# Substitutions in a nanobody designed against a polyketide cyclase

The target is a polyketide cyclase from Pseudonocardiaceae. The site addressed here is a stretch of β-strand together with the loops around it and the target's N-terminal segment. The binder is a nanobody (VHH) of 124 residues. All structures and binding effects described here are computed, and none is measured.

Target sequence: MTIHWPRGLSPEETSLHTRNELVVSTDAEVIWKMLVDARSWPDWYRNARGVELDDAVVLGPGTRFRWTTFNIRVDCIVTFFDPQRELGWTGTAFGTHGHHRWLLTPRSDGTTHVATEETQRGFLPAVAGAWLRPCLLHWHQRWLEGLDLSGSVHP

Starting binder sequence: EVQLVESGGGVVQPGRSLRLSCAASGFTLSDNRMHWVRQAPGKGLEWIGNINSYGRTYYNPSLKSLVTISRDDSTNTLYLQMNSLRAEDTAIYYCAKATRYRGGYYDIGGLAYWGKGTLVTVSS

Structure prediction before any mutation:
């Protein structure tokens, strides 16, 4: 699939870009359900808490939601939504504005390649990007690993 | 029968504006949350914005300054005004009806009603 970023938030237009990936031991439908059920993220992703959605049970096109990650409250809106293939949202927090995307690619053996990427621009990534990048890479890998462990036991 | 028919697409030069229409039948447009989405060739579905039953509009932050959603209740027609078009705005544009689920929230996974789309090509 071709990489798709909103205007102003591509890796070329931003000062911070991370990419993580993992082949997850379940199919894309299971992974998708875990991703769009954002209120349950804290159950399997330790860096998520306080997830609140506006007018929705699960994430969908244009869903506004807010959550706490890295002890920062982030306001988000879902801007890319292609079930079982692509989920993306644009987020704003103090000192930063960015886009987070997930891409699911089914494999013939019933596993799924999952990529998650984030771009950020603004004061915080401009002055602290060198410290933020390793932290983002670490925790986003834990997020992927949480999908793998939890998805593997899903009935 | 719910039907959504988009129109107004075509070839347009960069920097120009274009208004798309979505004719709705089988339901009252103003009783529903209505969405515009687009899909560029080989890319995922991008949400443009919506208009709720009260007439309030919400937009993708990356497109907010370039698009306006409106509706005409007397003709049951939804509109998307797009300004300052660029080559990257080349896509099939769809209108979609949100499906209301029990408990007053929307089911927007693969069961939403969609039109056939209208192609917009931005090319010099």

Numbering is sequential along each chain and follows no antibody scheme. The starting binder docks mainly through its framework. Its L45 and W47 form backbone-to-backbone hydrogen bonds with target F81 and T79, respectively, and W47 also lies against target P61, G62 and I77. Binder E88 and D89 form salt bridges with target R7. Each mutant is made from, and compared with, the best design so far, called the incumbent.

1. Judged against the incumbent, the R33V+Y105M mutant's predicted hold on the target is neither firmer nor looser. Binder R33 in CDR1 and Y105 in CDR3 only graze target D55 and V57, respectively, and neither replacement keeps a steady contact. Elsewhere, binder G44 gains a backbone hydrogen bond to target H4, and binder S62 meets target R7. The two original side chains seem to add little in this pose. The starting design remains the incumbent.

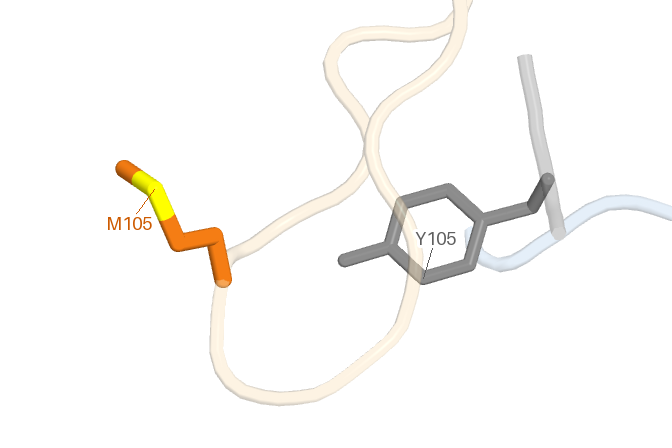
Y105M is shown with no target residue near enough to draw; in close-ups the old side chain is gray, the new one orange and the target's residues blue. In every panel, a dashed line is a polar contact in that particular model; the text counts only contacts that most of the models share.

2. Y58E+Y106N+I108V appears to impair modelled binding severely. In the incumbent, Y58 in CDR2 rests on target R64, while Y106 and I108 in CDR3 brush target D55 and L59. Glutamate could in principle pair with R64, but the mutant cannot be placed reliably on the target. Loss of aromatic and aliphatic surface is a possible cause, though no single substitution can be blamed.

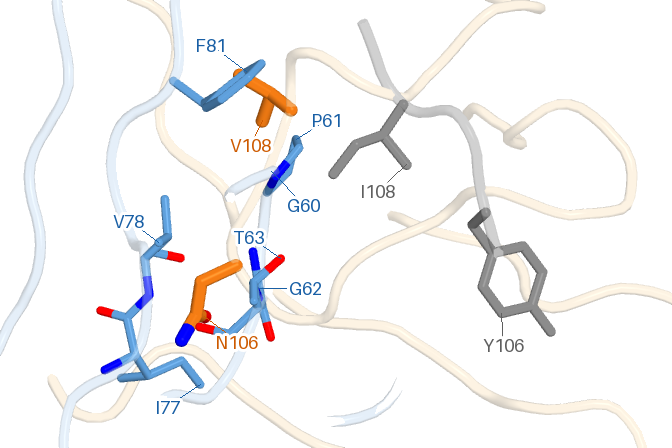
Y106N and I108V are laid onto the earlier pose, with target residues including P61, I77 and F81.

3. The Y58T+I108Y mutant's predicted engagement with the target likely intensifies. Where binder I108 only skims target L59, Y108 packs against K33 and V36 on a target helix. In CDR2, T58 gives up the packing on target R64 for a faint touch on I77, and binder L66 leaves target R7. The broad tyrosine ring plausibly suits the valine and the aliphatic stem of the lysine, although the two substitutions are not separated here. This mutant becomes the incumbent.

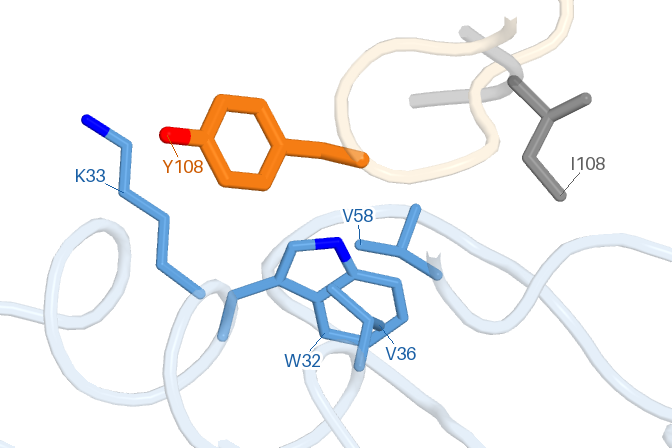
I108Y is shown with target W32, K33, V36 and V58.

4. Incorporating T58F+Y105H+Y108K is expected to reduce affinity sharply. No dependable pose emerges, so only the former contacts can be read. Y108K removes the ring lying on target K33 and V36 and would bring a positive charge near K33, which may be unfavorable. Binder T58 and Y105 make only marginal contacts in the incumbent, but their replacements may also contribute.

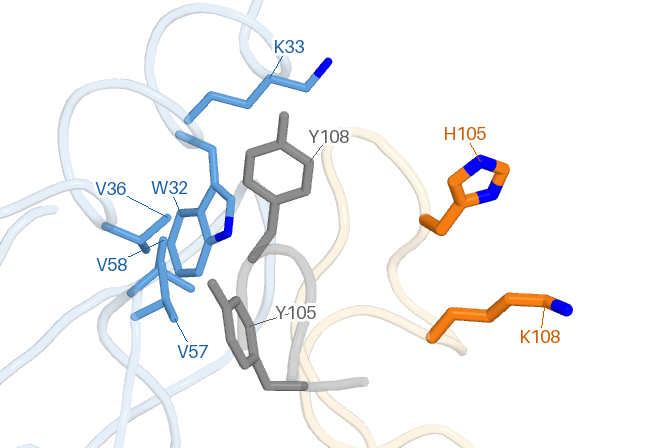
Y108K and Y105H are laid onto the earlier pose, with target W32, K33, V36, V57 and V58.

5. Relative to the incumbent, the H35E+Y106W+Y108G mutant's computed hold on the target is far looser. Its position on the target is uncertain. Glycine at binder position 108 has no side chain to offer target K33 and V36, a plausible source of the loss. However, H35E also puts a charge at a CDR1 position bordering the nonpolar target P61, and Y106W adds bulk near target V58.

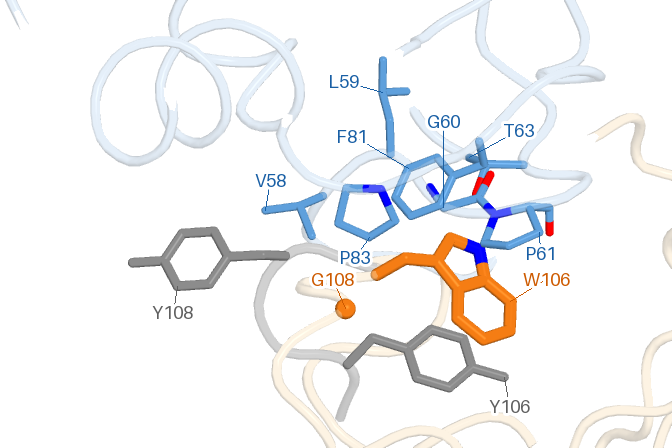
Y108G and Y106W are laid onto the earlier pose, with target residues including V58, P61 and F81.

6. T99R+D107S appears to have essentially no effect on predicted binding. Both positions are in CDR3. Position 99 makes no lasting target contact as either residue, and position 107 trades a light touch on target V58 for equally light ones on A56 and V57. The pose shifts: binder P61 moves from target I77 to T90, binder W114 meets target P61, and binder K43 and L45 lose their packing on target H4 and D82. Gains and losses may cancel, and the incumbent is kept.

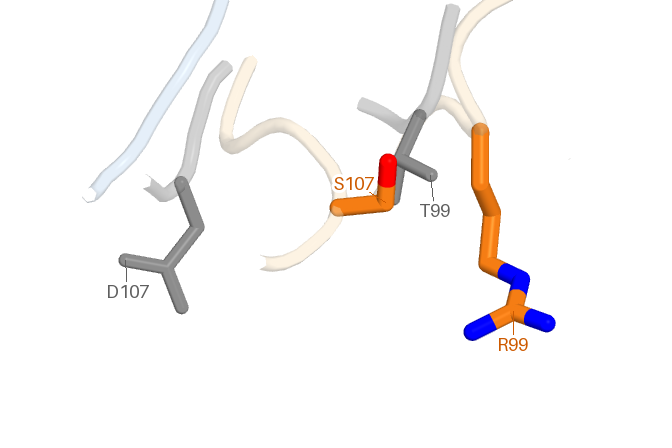
D107S and T99R are shown with no target residue near enough to draw.

7. The Y105V+D107I+G110D mutant's modelled engagement with the target likely fades. Binder I107 gains packing on target V57, a reasonable nonpolar pairing, while V105 loses the tyrosine's slight contact with that residue. D110, like the glycine it replaces in CDR3, only grazes target F81. A carboxylate beside that ring, or reduced loop flexibility, may outweigh the new packing.

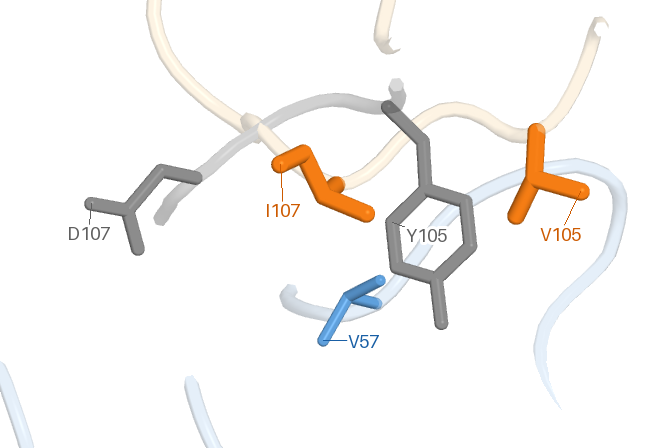
Y105V and D107I are shown with target V57.

8. Incorporating T58Y+G109D+A112D is predicted to reduce affinity. Binder Y58 recovers its packing on target R64, and position 112 in CDR3 has no steady contact before or after. Binder G109 lies lightly along target V58 to P61 and F81, whereas D109 brushes only P61, and the adjacent Y108 loses its packing on target K33. A charged side chain may keep CDR3 from settling against this largely nonpolar surface.

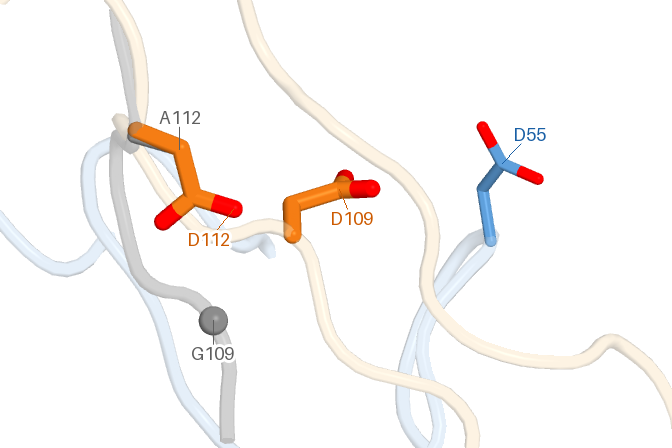
G109D and A112D are shown with target D55.

9. Compared with the incumbent, the Y108I+G109S mutant's expected hold on the target is much looser. The mutant has no trustworthy pose. It gives up the tyrosine that packs on target K33 and V36 and adds a side chain where glycine approaches the target loop. Because the starting design docks with I108, the serine is a reasonable suspect, although position 58 also differs from that design.

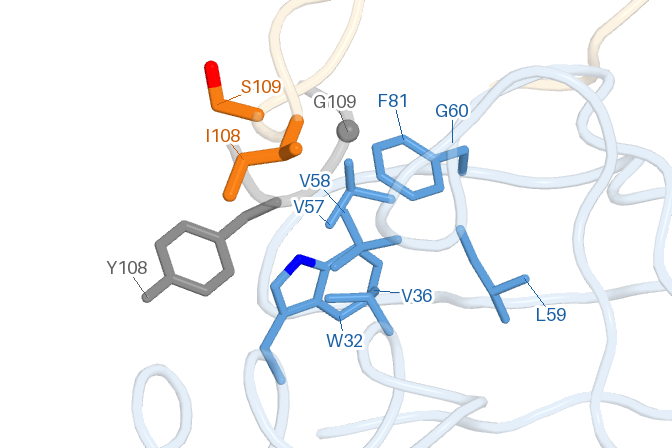
Y108I and G109S are shown with target residues including V36, V58, L59 and F81.

10. R33N+Y108F+G109I appears to weaken computed binding. Binder F108 lies on target G60 and P61 instead of the helix, I109 packs on target V58, and N33 loses the arginine's faint contact with target D55. In the framework, K43 gains packing on target I3 and L45 loses it on target D82. The ring may move because it lacks the hydroxyl or because its branched neighbor displaces it; the new nonpolar contacts apparently do not compensate.

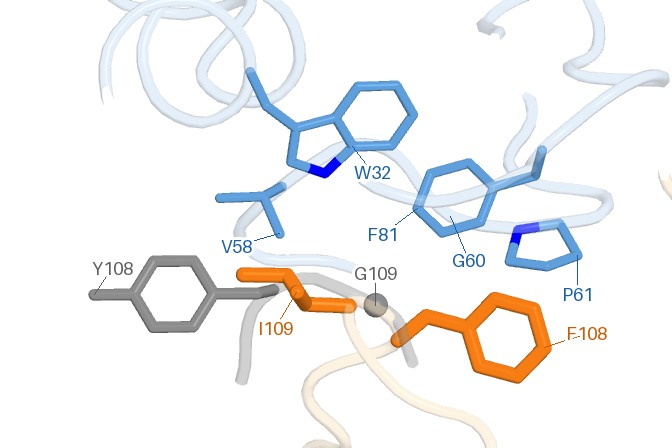
Y108F and G109I are shown with target W32, V58, G60, P61 and F81.

11. The T58Y+Y106L mutant's predicted engagement with the target likely declines. Binder Y58 again rests on target R64, and L106 loses only a glancing contact with target V58. These contacts do not explain the result.

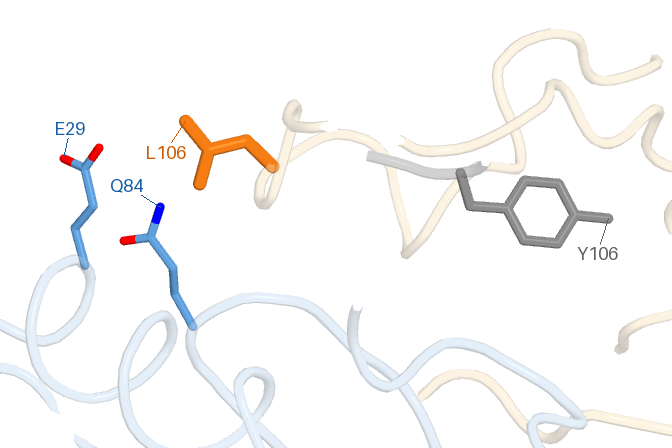
Y106L is shown with target E29 and Q84.

12. Incorporating T58Y+Y108I+G109S is expected to lower affinity greatly. Two of the substitutions are reversions, so this mutant is the starting design with G109S alone. The starting design has a defined pose and this mutant does not, which points to the serine. Glycine at binder position 109 probably allows a close approach or a backbone conformation that even a small side chain disturbs.

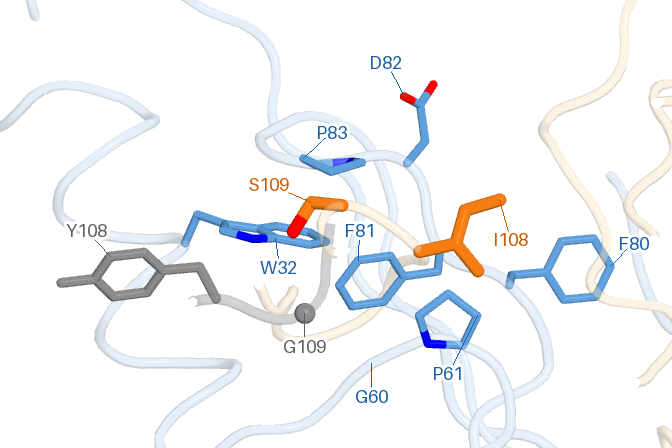
Y108I and G109S are laid onto the earlier pose, with target residues including G60, P61 and F81.

13. Judged against the incumbent, the T28S+Y54K+A112D mutant's predicted hold on the target is far firmer. None of these positions, in CDR1, CDR2 and CDR3 respectively, contacts the target steadily before or after, but the pose shifts. In CDR3, R102 now packs on target A56 and hydrogen-bonds to its backbone, and G103 pairs backbone to backbone with target V57. Binder Y108 leaves target K33 and lies on F81 and P83, while binder Y105 occupies the helix at K33 and V36. Framework packing on target H4 and D82 is lost. The effect is presumably indirect, perhaps through loop conformation, and cannot be assigned to one substitution; A112D also occurs in the unfavorable mutant 8. The triple mutant becomes the incumbent.

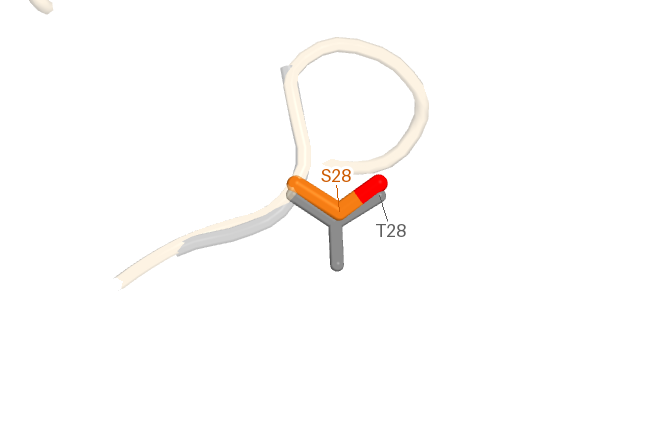
T28S is shown with no target residue near enough to draw.

14. G103Y+Y105M+G109I appears to impair modelled binding heavily. Binder G103 forms backbone hydrogen bonds with target D55 and V57, whereas Y103 packs on target K33 instead. M105 keeps neither the tyrosine's hydrogen bond to the backbone of target K33 nor its packing on K33, V36 and V58. I109 meets target A56, but in the shifted pose binder R102 loses that residue and Y108 moves from target F81 to V58. Bulk at two glycine positions probably prevents the close fit of CDR3, and the loss of Y105 may compound this.

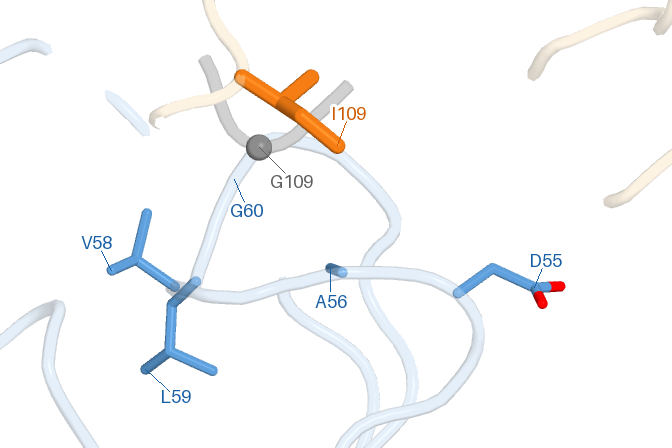
G109I is shown with target D55, A56, V58, L59 and G60.

15. The H35F+R102K+Y105T mutant's computed engagement with the target likely fades steeply. Binder R102, despite lying near the like-charged target R39, hydrogen-bonds to the backbone of target L53 and A56 and packs along D55 to V57. K102 makes no steady contact, which suggests that the guanidinium group matters more than charge alone. T105 lies on target A56 and V57 instead of the helix, and as the pose shifts binder G103 loses its bond to V57. New packing, including binder F35 on target P61, appears insufficient to offset these losses.

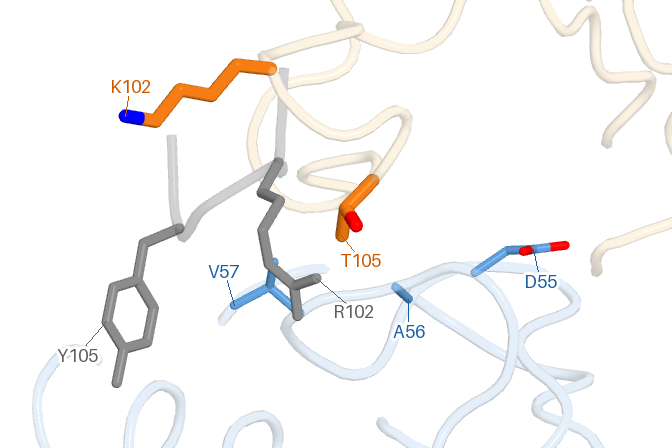
Y105T and R102K are shown with target D55, A56 and V57.

The best design overall is mutant 13, which carries T28S+Y54K+Y58T+I108Y+A112D. It is predicted to bind far better than the starting design, and its interface is modelled with confidence.

Final binder sequence: EVQLVESGGGVVQPGRSLRLSCAASGFSLSDNRMHWVRQAPGKGLEWIGNINSKGRTTYNPSLKSLVTISRDDSTNTLYLQMNSLRAEDTAIYYCAKATRYRGGYYDYGGLDYWGKGTLVTVSS

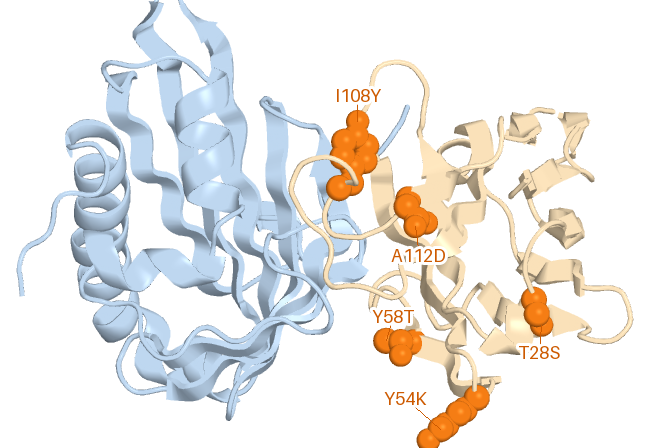
The whole final complex is shown with the target pale blue, the binder pale orange and the side chains that differ from the start as orange spheres.

The predictions favor a binder that pairs with the target's backbone in two places. In the framework, L45 and W47 bond to target F81 and T79 and supply nonpolar packing, while the acidic E88 pairs with target R7. In CDR3, arginine at 102 and glycine at 103 engage the backbone of the target loop from L53 to V57, supported by a salt bridge from binder R33 to target D55. Tyrosine is favored at binder position 105, against target K33, V36 and V58, and at 108, against target F81 and P83, with L111 covering target P61.

The predictions also favor keeping glycine at binder position 109, since every mutant with serine, aspartate or isoleucine there fares worse. They argue against bulk at 103, lysine at 102, a charge at 110 and removal of either tyrosine in the final pose, although this evidence comes from combined substitutions. Positions outside the interface also merit attention, because the largest predicted gain comes from substitutions that make no steady contact with the target.